# A minibinder at the aromatic pocket of FKBP53

A tryptophan lies in a pocket of tyrosines and phenylalanines, bordered by loops, in the peptidyl-prolyl cis-trans isomerase FKBP53 from Arabidopsis thaliana. This pocket is the target site for a 63-residue minibinder. All structures and binding outcomes described here are computed, and none is measured in an assay.

Target sequence: SQVRTYPNGLIVEELSMGKPNGKRADPGKTVSVRYIGKLQKNGKIFDSNIGKSPFKFRLGIGSVIKGWDVGVNGMRVGDKRKLTIPPSMGYGVKGAGGQIPPNSWLTFDVELINVQLEHHHHHH

Starting binder: MEEDFESFSFFQMFQFIHAARNGKISYETVVRLKEQVKRSKNFSPDQREELLEQLEEVLEEMR

In silico complex, binder last:
């Protein structure tokens, strides 16, 4: 499998490929994912939506942690990736709730479930 | 355009809180999210209190 390593420690590993002609996750598009998130240091799961509704977010606009905006970019529907996310692209010195301590490295197994076709801007 | 947060998990709420701290979410949206968290059945009492504390901190930072 292909592994991409970034200067700040982000690692994006291709775990499996969906269909080659599947819809592609690009900045600005709304994407749906399934994931398992773990602390790197001890492997503890802090969250997962396996068996639940996919999580929908708009890619590339900062609505999720930076490691996701970079690591999900370019996935095609059905692709699975492992993301290893340094604190600077995760939750930093603050952490998140009681389950993600300050300065935590995170891993996510992420599957791209769907990409919405591009439409007009969202309405108010 | 307003976000619907009814089905967000605890971690998904922290994604949103992070985005708000980086200036990606409007003040009004954070106020609405806080009200939804108060009423939500998705969170334990401890989780709800943690989320409300974080959302209050964000609102203070944005004033």
């Amino acid at each position: 499998s292909q592994v991409r390593t970034y200067p700040n420690g982000l690692i994006v590993e291709e775990l499996s490929m969906g269909k080659p002609n599947g819809k592609r996750a690009d900045p600005g598009k709304t994407v749906s994912v399934r994931y398992i998130g773990k602390l790197q240091k001890n492997g503890k799961i802090f969250d997962s939506n396996i068996g639940k509704s996919p999580f929908k977010f708009r890619l590339g606009i900062g609505s999720v942690i930076k490691g996701w905006d970079v690591g999900v970019n370019g996935m095609r529907v059905g692709d699975k990736r492992k993301l290893t996310i340094p604190p600077s692209m995760g939750y930093g010195v603050k952490g998140a709730g009681g389950q993600i301590p300050p300065n935590s490295w995170l891993t996510f197994d992420v599957e791209l479930i769907n990409v919405q076709l591009e439409h007009h801007h969202h309405h108010h | 355009m307003e976000e619907d947060f009814e089905s967000f998990s605890f971690f998904q709420m922290f994604q949103f809180i992070h985005a708000a701290r980086n200036g990606k979410i409007s003040y009004e949206t954070v106020v609405r999210l806080k009200e939804q968290v108060k009423r939500s059945k998705n969170f334990s009492p401890d989780q709800r209190e943690e989320l409300l504390e974080q959302l209050e901190e964000v609102l203070e930072e944005m004033r």

The binder presents its second helix to the site, with F11 among the target's aromatic rings and Q12 and Q15 nearby. Mutations are always in the binder, and each mutant is compared with the parent sequence, the best design up to that point.

## The pocket and its margins

D4->L leaves predicted affinity about the same. D4, in the first helix, has no stable contact, whereas leucine lies against target K56. This peripheral packing seems to add little, and the parent sequence is kept.

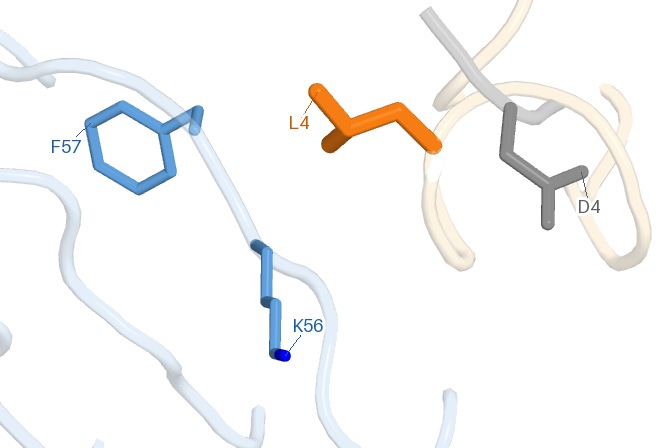
D4->L near target K56 and F57, with the parent binder laid onto the new pose; in close-ups the old side chain is gray, the new one orange and target residues blue. Only one of the repeated predictions is pictured each time, with dashes for its possible hydrogen bonds; the text goes by what most predictions agree on, which may be fewer bonds.

F11->L/Q15->F/A19->S is predicted to bind worse, and no reliable pose emerges. In the parent sequence, F11 nestles among target Y35, F46, D47, Y91, I100 and F108. Q15 hydrogen-bonds to target Y91 and the I65 backbone, and A19 rests on target S63. Leucine offers less surface than the ring and phenylalanine cannot make the glutamine's bonds, so either could contribute.

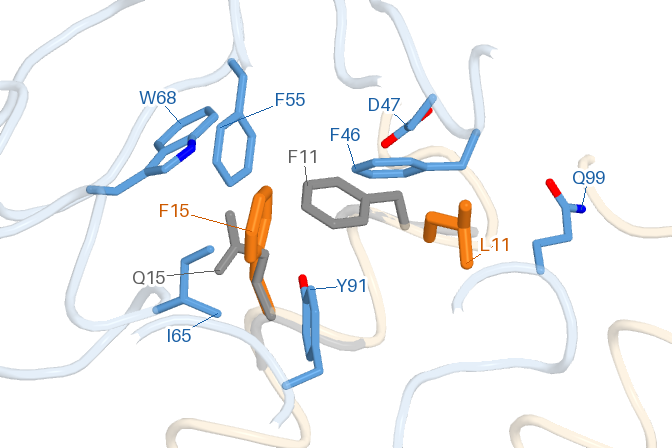
F11->L/Q15->F with target F46, F55, I65, W68 and Y91.

M1->R/F11->M/E57->F also has lower predicted affinity, with its placement uncertain. Binder M1 and E57 have no lasting target contacts, so suspicion falls on position 11, although it is not isolated. Flexible methionine may fill an aromatic pocket less well than a flat, rigid ring.

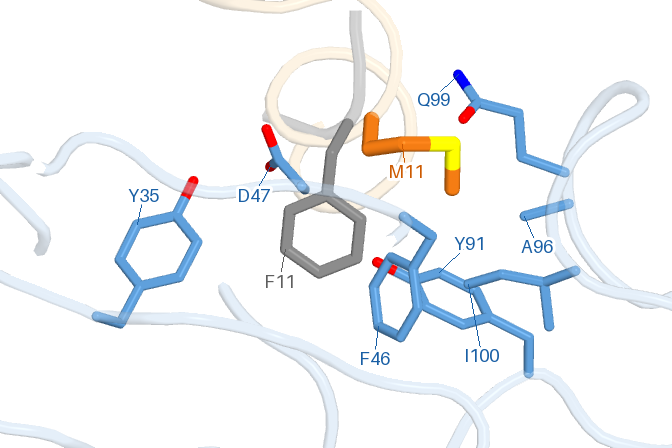
F11->M with target Y35, F46, D47, Y91 and I100.

E50->K scores level with the parent sequence and is not kept. Lysine, in the fourth helix, retains the glutamate's packing on target G97 and adds a hydrogen bond to its backbone. Binder H18 and N22 gain backbone bonds to target V64 and G62, respectively, while binder K24 leaves G62. These changes bring no net predicted benefit.

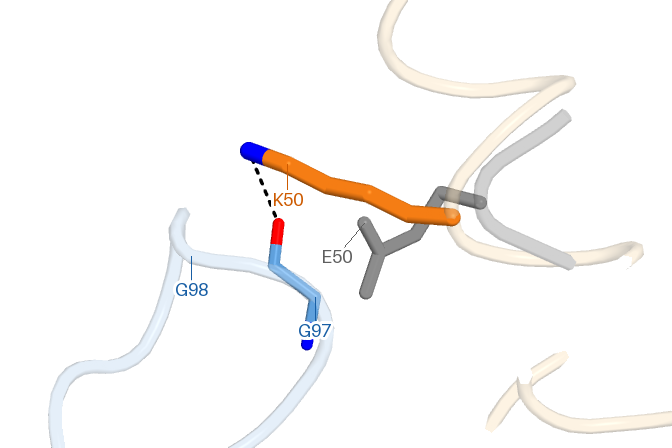
E50->K beside target G97 and G98.

Q12->Y/E57->D is predicted to bind far more weakly and lacks a dependable pose. Q12 normally hydrogen-bonds to target Y35 and lies against target F55, a space that may not suit a bulky ring. The conservative change at binder position 57, away from the target, seems the less likely cause.

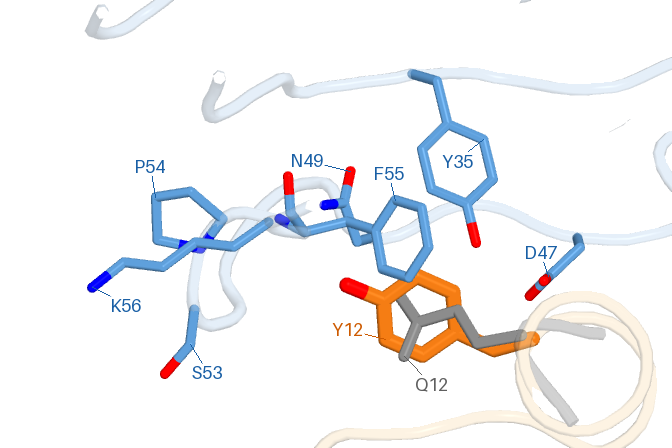
Q12->Y with target Y35, D47, N49 and F55.

F11->E/H18->F scores far below the parent sequence, and its binding mode is unresolved. Glutamate would bring a negative charge into a largely hydrophobic pocket beside target D47, a plausible penalty. The effect of replacing H18, which leans on target I65, cannot be separated from this.

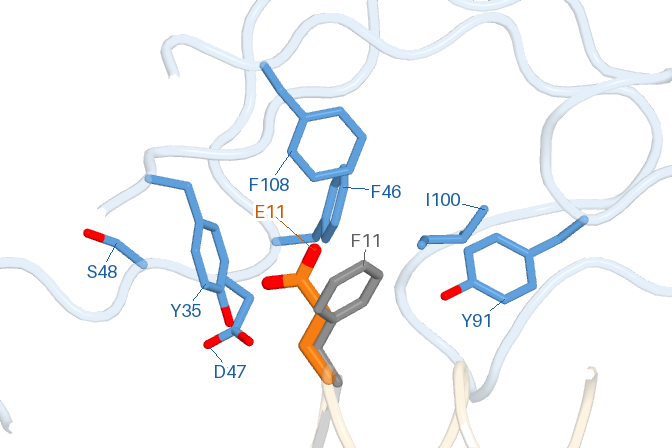
F11->E with target Y35, F46, D47 and Y91, the mutant laid onto the parent's pose.

F8->D/H18->R/E50->W is predicted to bind worse and cannot be placed with confidence. It alters the residues that touch target F55, I65 and G97, respectively. Charge replaces an aromatic contact at position 8, and larger side chains arrive at the other sites, so no single cause stands out.

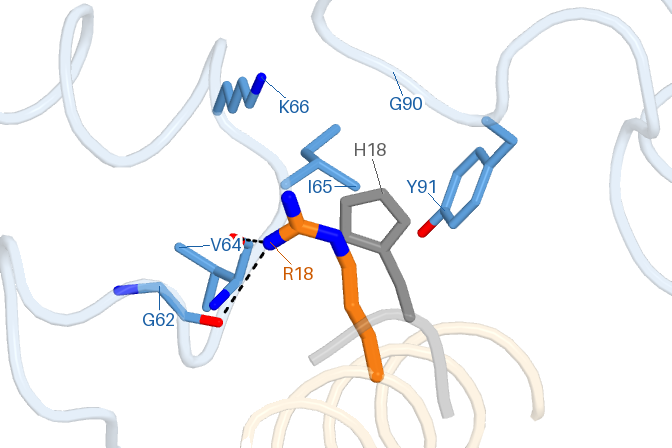
H18->R with target V64, I65, K66 and Y91.

S9->D alone makes predicted affinity far lower, leaving no credible pose. S9, in the loop before the second helix, hydrogen-bonds to target D47. Aspartate probably trades a small hydrogen-bond donor for repulsion between like charges.

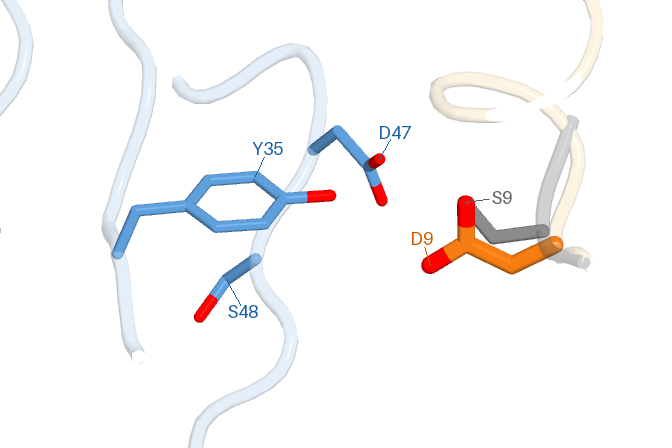
S9->D with target Y35, D47 and S48, the mutant laid onto the parent's pose.

## The second helix and the flanking loops

D4->L/F10->A is predicted to bind better and becomes the parent sequence. F10 only grazes target G97, and neither new residue makes a stable contact. Since D4->L alone is neutral, the gain probably involves removing the ring at position 10, perhaps letting the helix settle, but the contacts at these positions do not explain it.

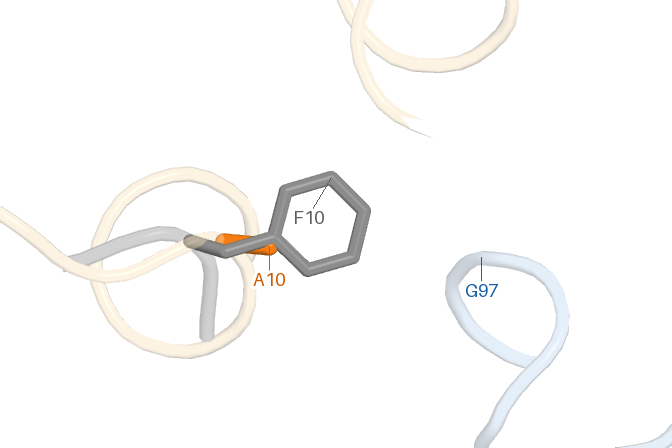
F10->A near target G97.

Q15->S/F16->H/E50->L is predicted to bind far worse, with no trustworthy pose. Serine is probably too short to bridge target Y91 and the I65 backbone as Q15 does. The mutant also puts a more polar ring where F16 now meets target F55 and changes the contact with target G97, so the cause may be shared.

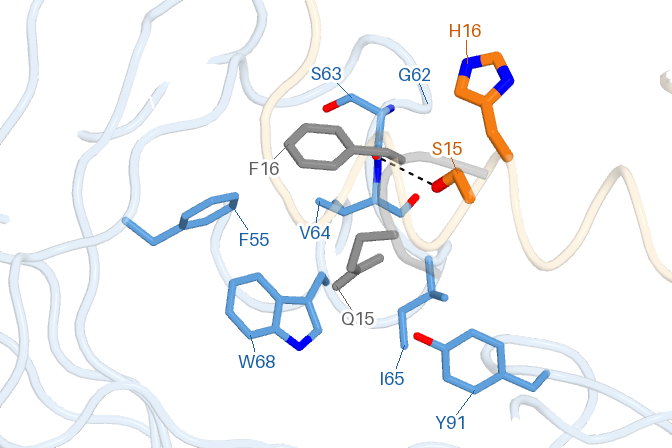
Q15->S/F16->H with target F55, V64, I65 and Y91.

R21->Q leaves predicted binding essentially unchanged. Arginine sits close to the like-charged target K94, while neutral glutamine has no regular partner. Relieving that repulsion appears to count for little here, and the parent sequence retains R21.

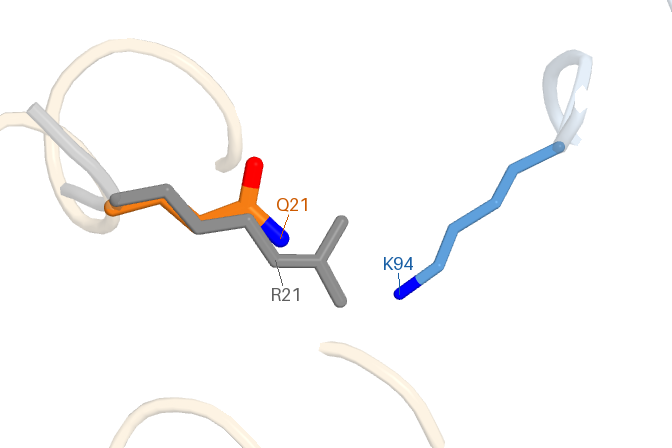
R21->Q near target K94.

Q15->Y/A19->Q has far lower predicted affinity and no settled pose. Tyrosine has a hydroxyl, but probably cannot reproduce the amide's bonds to target Y91 and the I65 backbone. Glutamine at position 19 may also crowd target S63, where alanine fits closely.

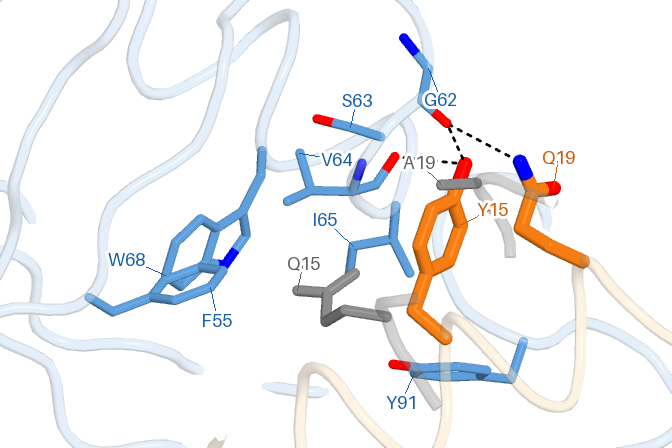
Q15->Y/A19->Q with target S63, V64, I65 and Y91.

F14->Y/I25->L/E50->R is predicted to bind more tightly, and all three mutations carry forward. Y14 preserves the ring's packing on target Y91, A96 and G97 while adding a hydroxyl beside this loop. R50 just brushes target G97 and G98, and position 25 stays off the target. The contacts do not show which mutation helps.

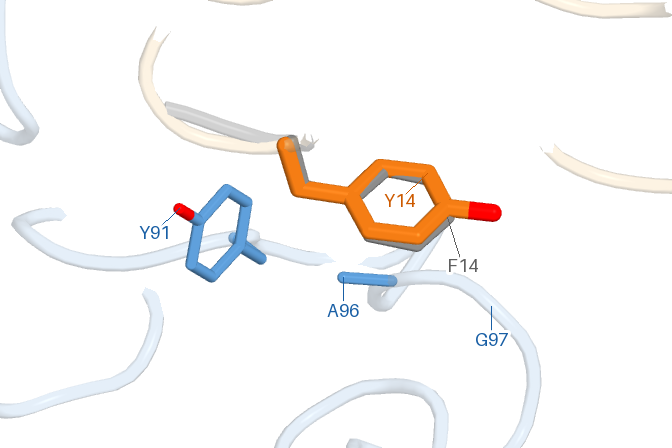
F14->Y against target Y91, A96 and G97.

## The polar contacts and the rim

S9->N/Q15->V/F16->W scores far below the parent sequence, and its pose is in doubt. Valine cannot supply the side-chain hydrogen bonds of Q15. Larger residues may also disturb the bond from S9 to target D47 and the fit of F16 on target F55, so the loss cannot be assigned to one mutation.

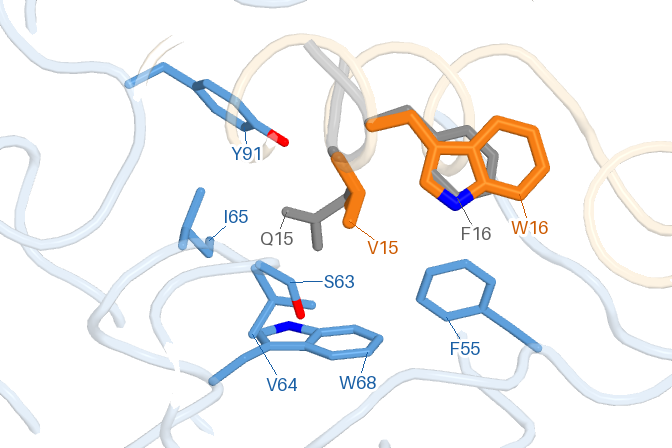
Q15->V/F16->W with target F55, V64, I65 and Y91.

Q12->M is predicted to bind far more weakly, again without a convincing pose. Methionine is close to glutamine in size and could in principle cover target F55, but it lacks the amide that bonds to target Y35. This single mutation suggests that a well-placed polar group is needed, consistent with the earlier Q12->Y mutant.

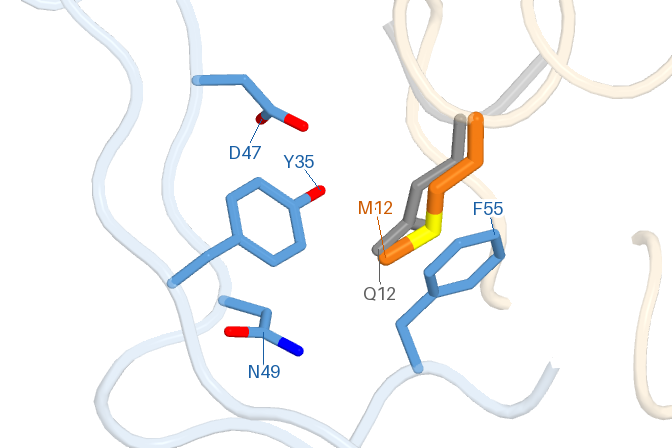
Q12->M with target Y35, D47, N49 and F55.

Y14->R/A19->G/N22->Q is predicted to bind far worse. Arginine still lies on target A96 and G97 but loses the ring's contact with target Y91. Glycine only skims target G62 and S63, and Q22 gives up the bond from N22 to the target G62 backbone.

Elsewhere, binder F11 loses target W68, Q15 loses target F55, and H18 loses its bond to the target V64 backbone. Binder F8, F16 and K24 gain packing on target F55, F57 and G62, respectively. The helix seems to shift, exchanging central contacts for less useful outer ones.

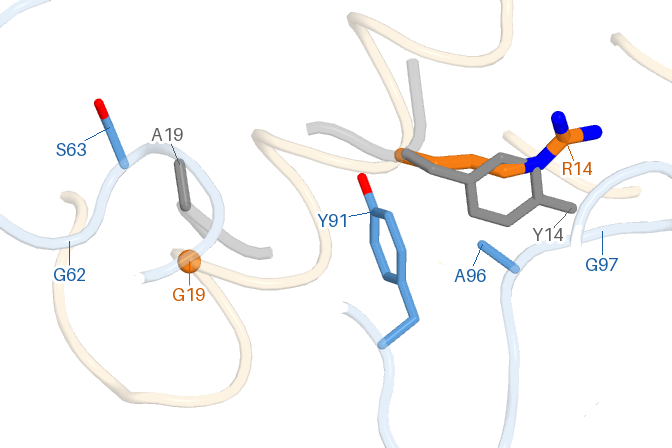
Y14->R/A19->G with target G62, S63, Y91, A96 and G97.

R21->Q, made on the current parent sequence, gives higher predicted affinity and is kept. Neither residue has a stable target contact here, but binder Y14 gains a hydrogen bond to the target G97 backbone. The effect is presumably indirect and may depend on Y14, which is absent when the same mutation proves neutral.

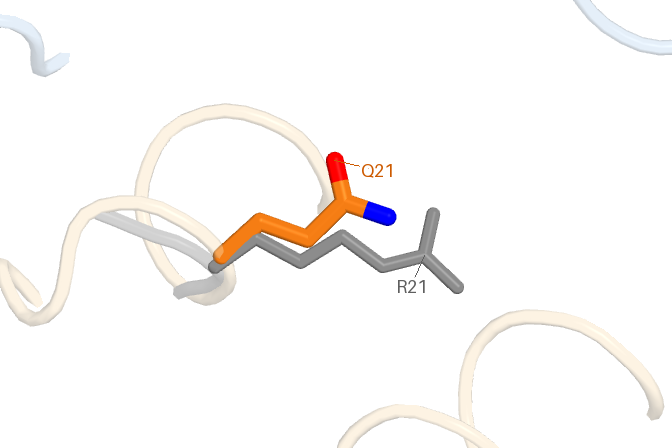
R21->Q, with no target residue close enough to be drawn.

A10->S scores about the same as the parent sequence and is not adopted. Alanine lightly touches target Q99, and serine forms a hydrogen bond with it. At the rim, such a bond may merely replace one with water.

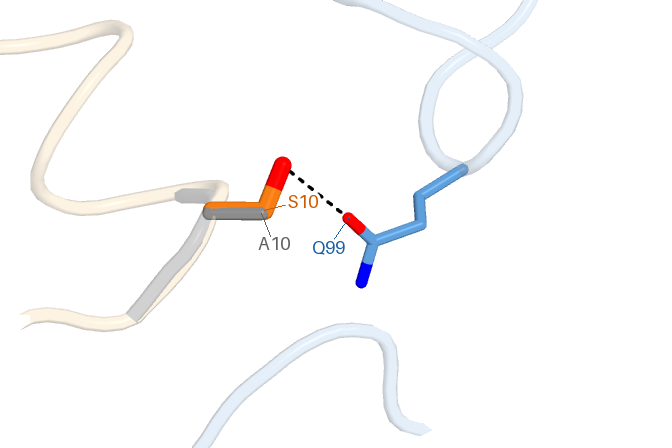
A10->S beside target Q99.

## The assembled interface

The best design carries D4->L/F10->A/F14->Y/R21->Q/I25->L/E50->R. It is predicted to bind far better than the starting binder, and its interface is modelled with confidence.

Final binder: MEELFESFSAFQMYQFIHAAQNGKLSYETVVRLKEQVKRSKNFSPDQRERLLEQLEEVLEEMR

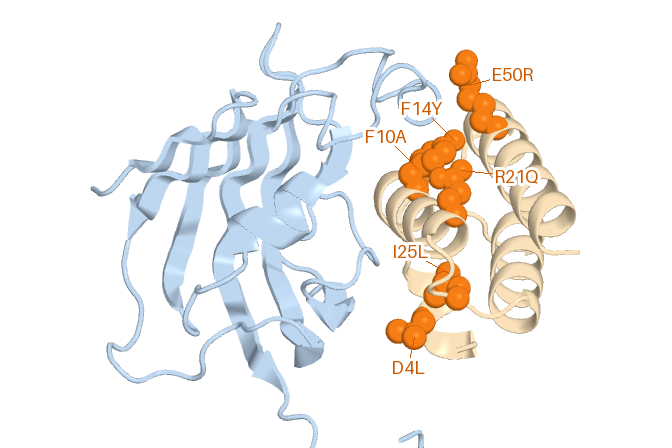
The whole final complex, with the target pale blue, the binder pale orange and side chains that differ from the start as orange spheres.

## What the target wants

The predictions favor phenylalanine at binder position 11, against target Y35, F46, D47, W68, Y91 and F108, with precisely placed polar groups around it. S9 bonds to target D47, Q12 to target Y35, and Q15 to target Y91 and the I65 backbone. Single mutations support the roles of S9 and Q12. Every replacement of F11 or Q15 lowers predicted affinity, but always alongside other mutations.

Around this core, the favored design has tyrosine at position 14 against target Y91, A96 and G97, phenylalanine at 16 on target F55, and a small alanine at 19 on target S63. Binder H18, N22 and K24 bond to the backbone of target V64, G62 and I61, respectively. A small residue at 10 and a neutral glutamine at 21 suit this design, while position 50 accepts lysine or arginine beside target G97.

The predictions argue against acidic side chains near target D47, against giving up the ring at position 11, and against replacing the amides at 12 and 15. An extra contact at the rim does not by itself promise higher predicted affinity.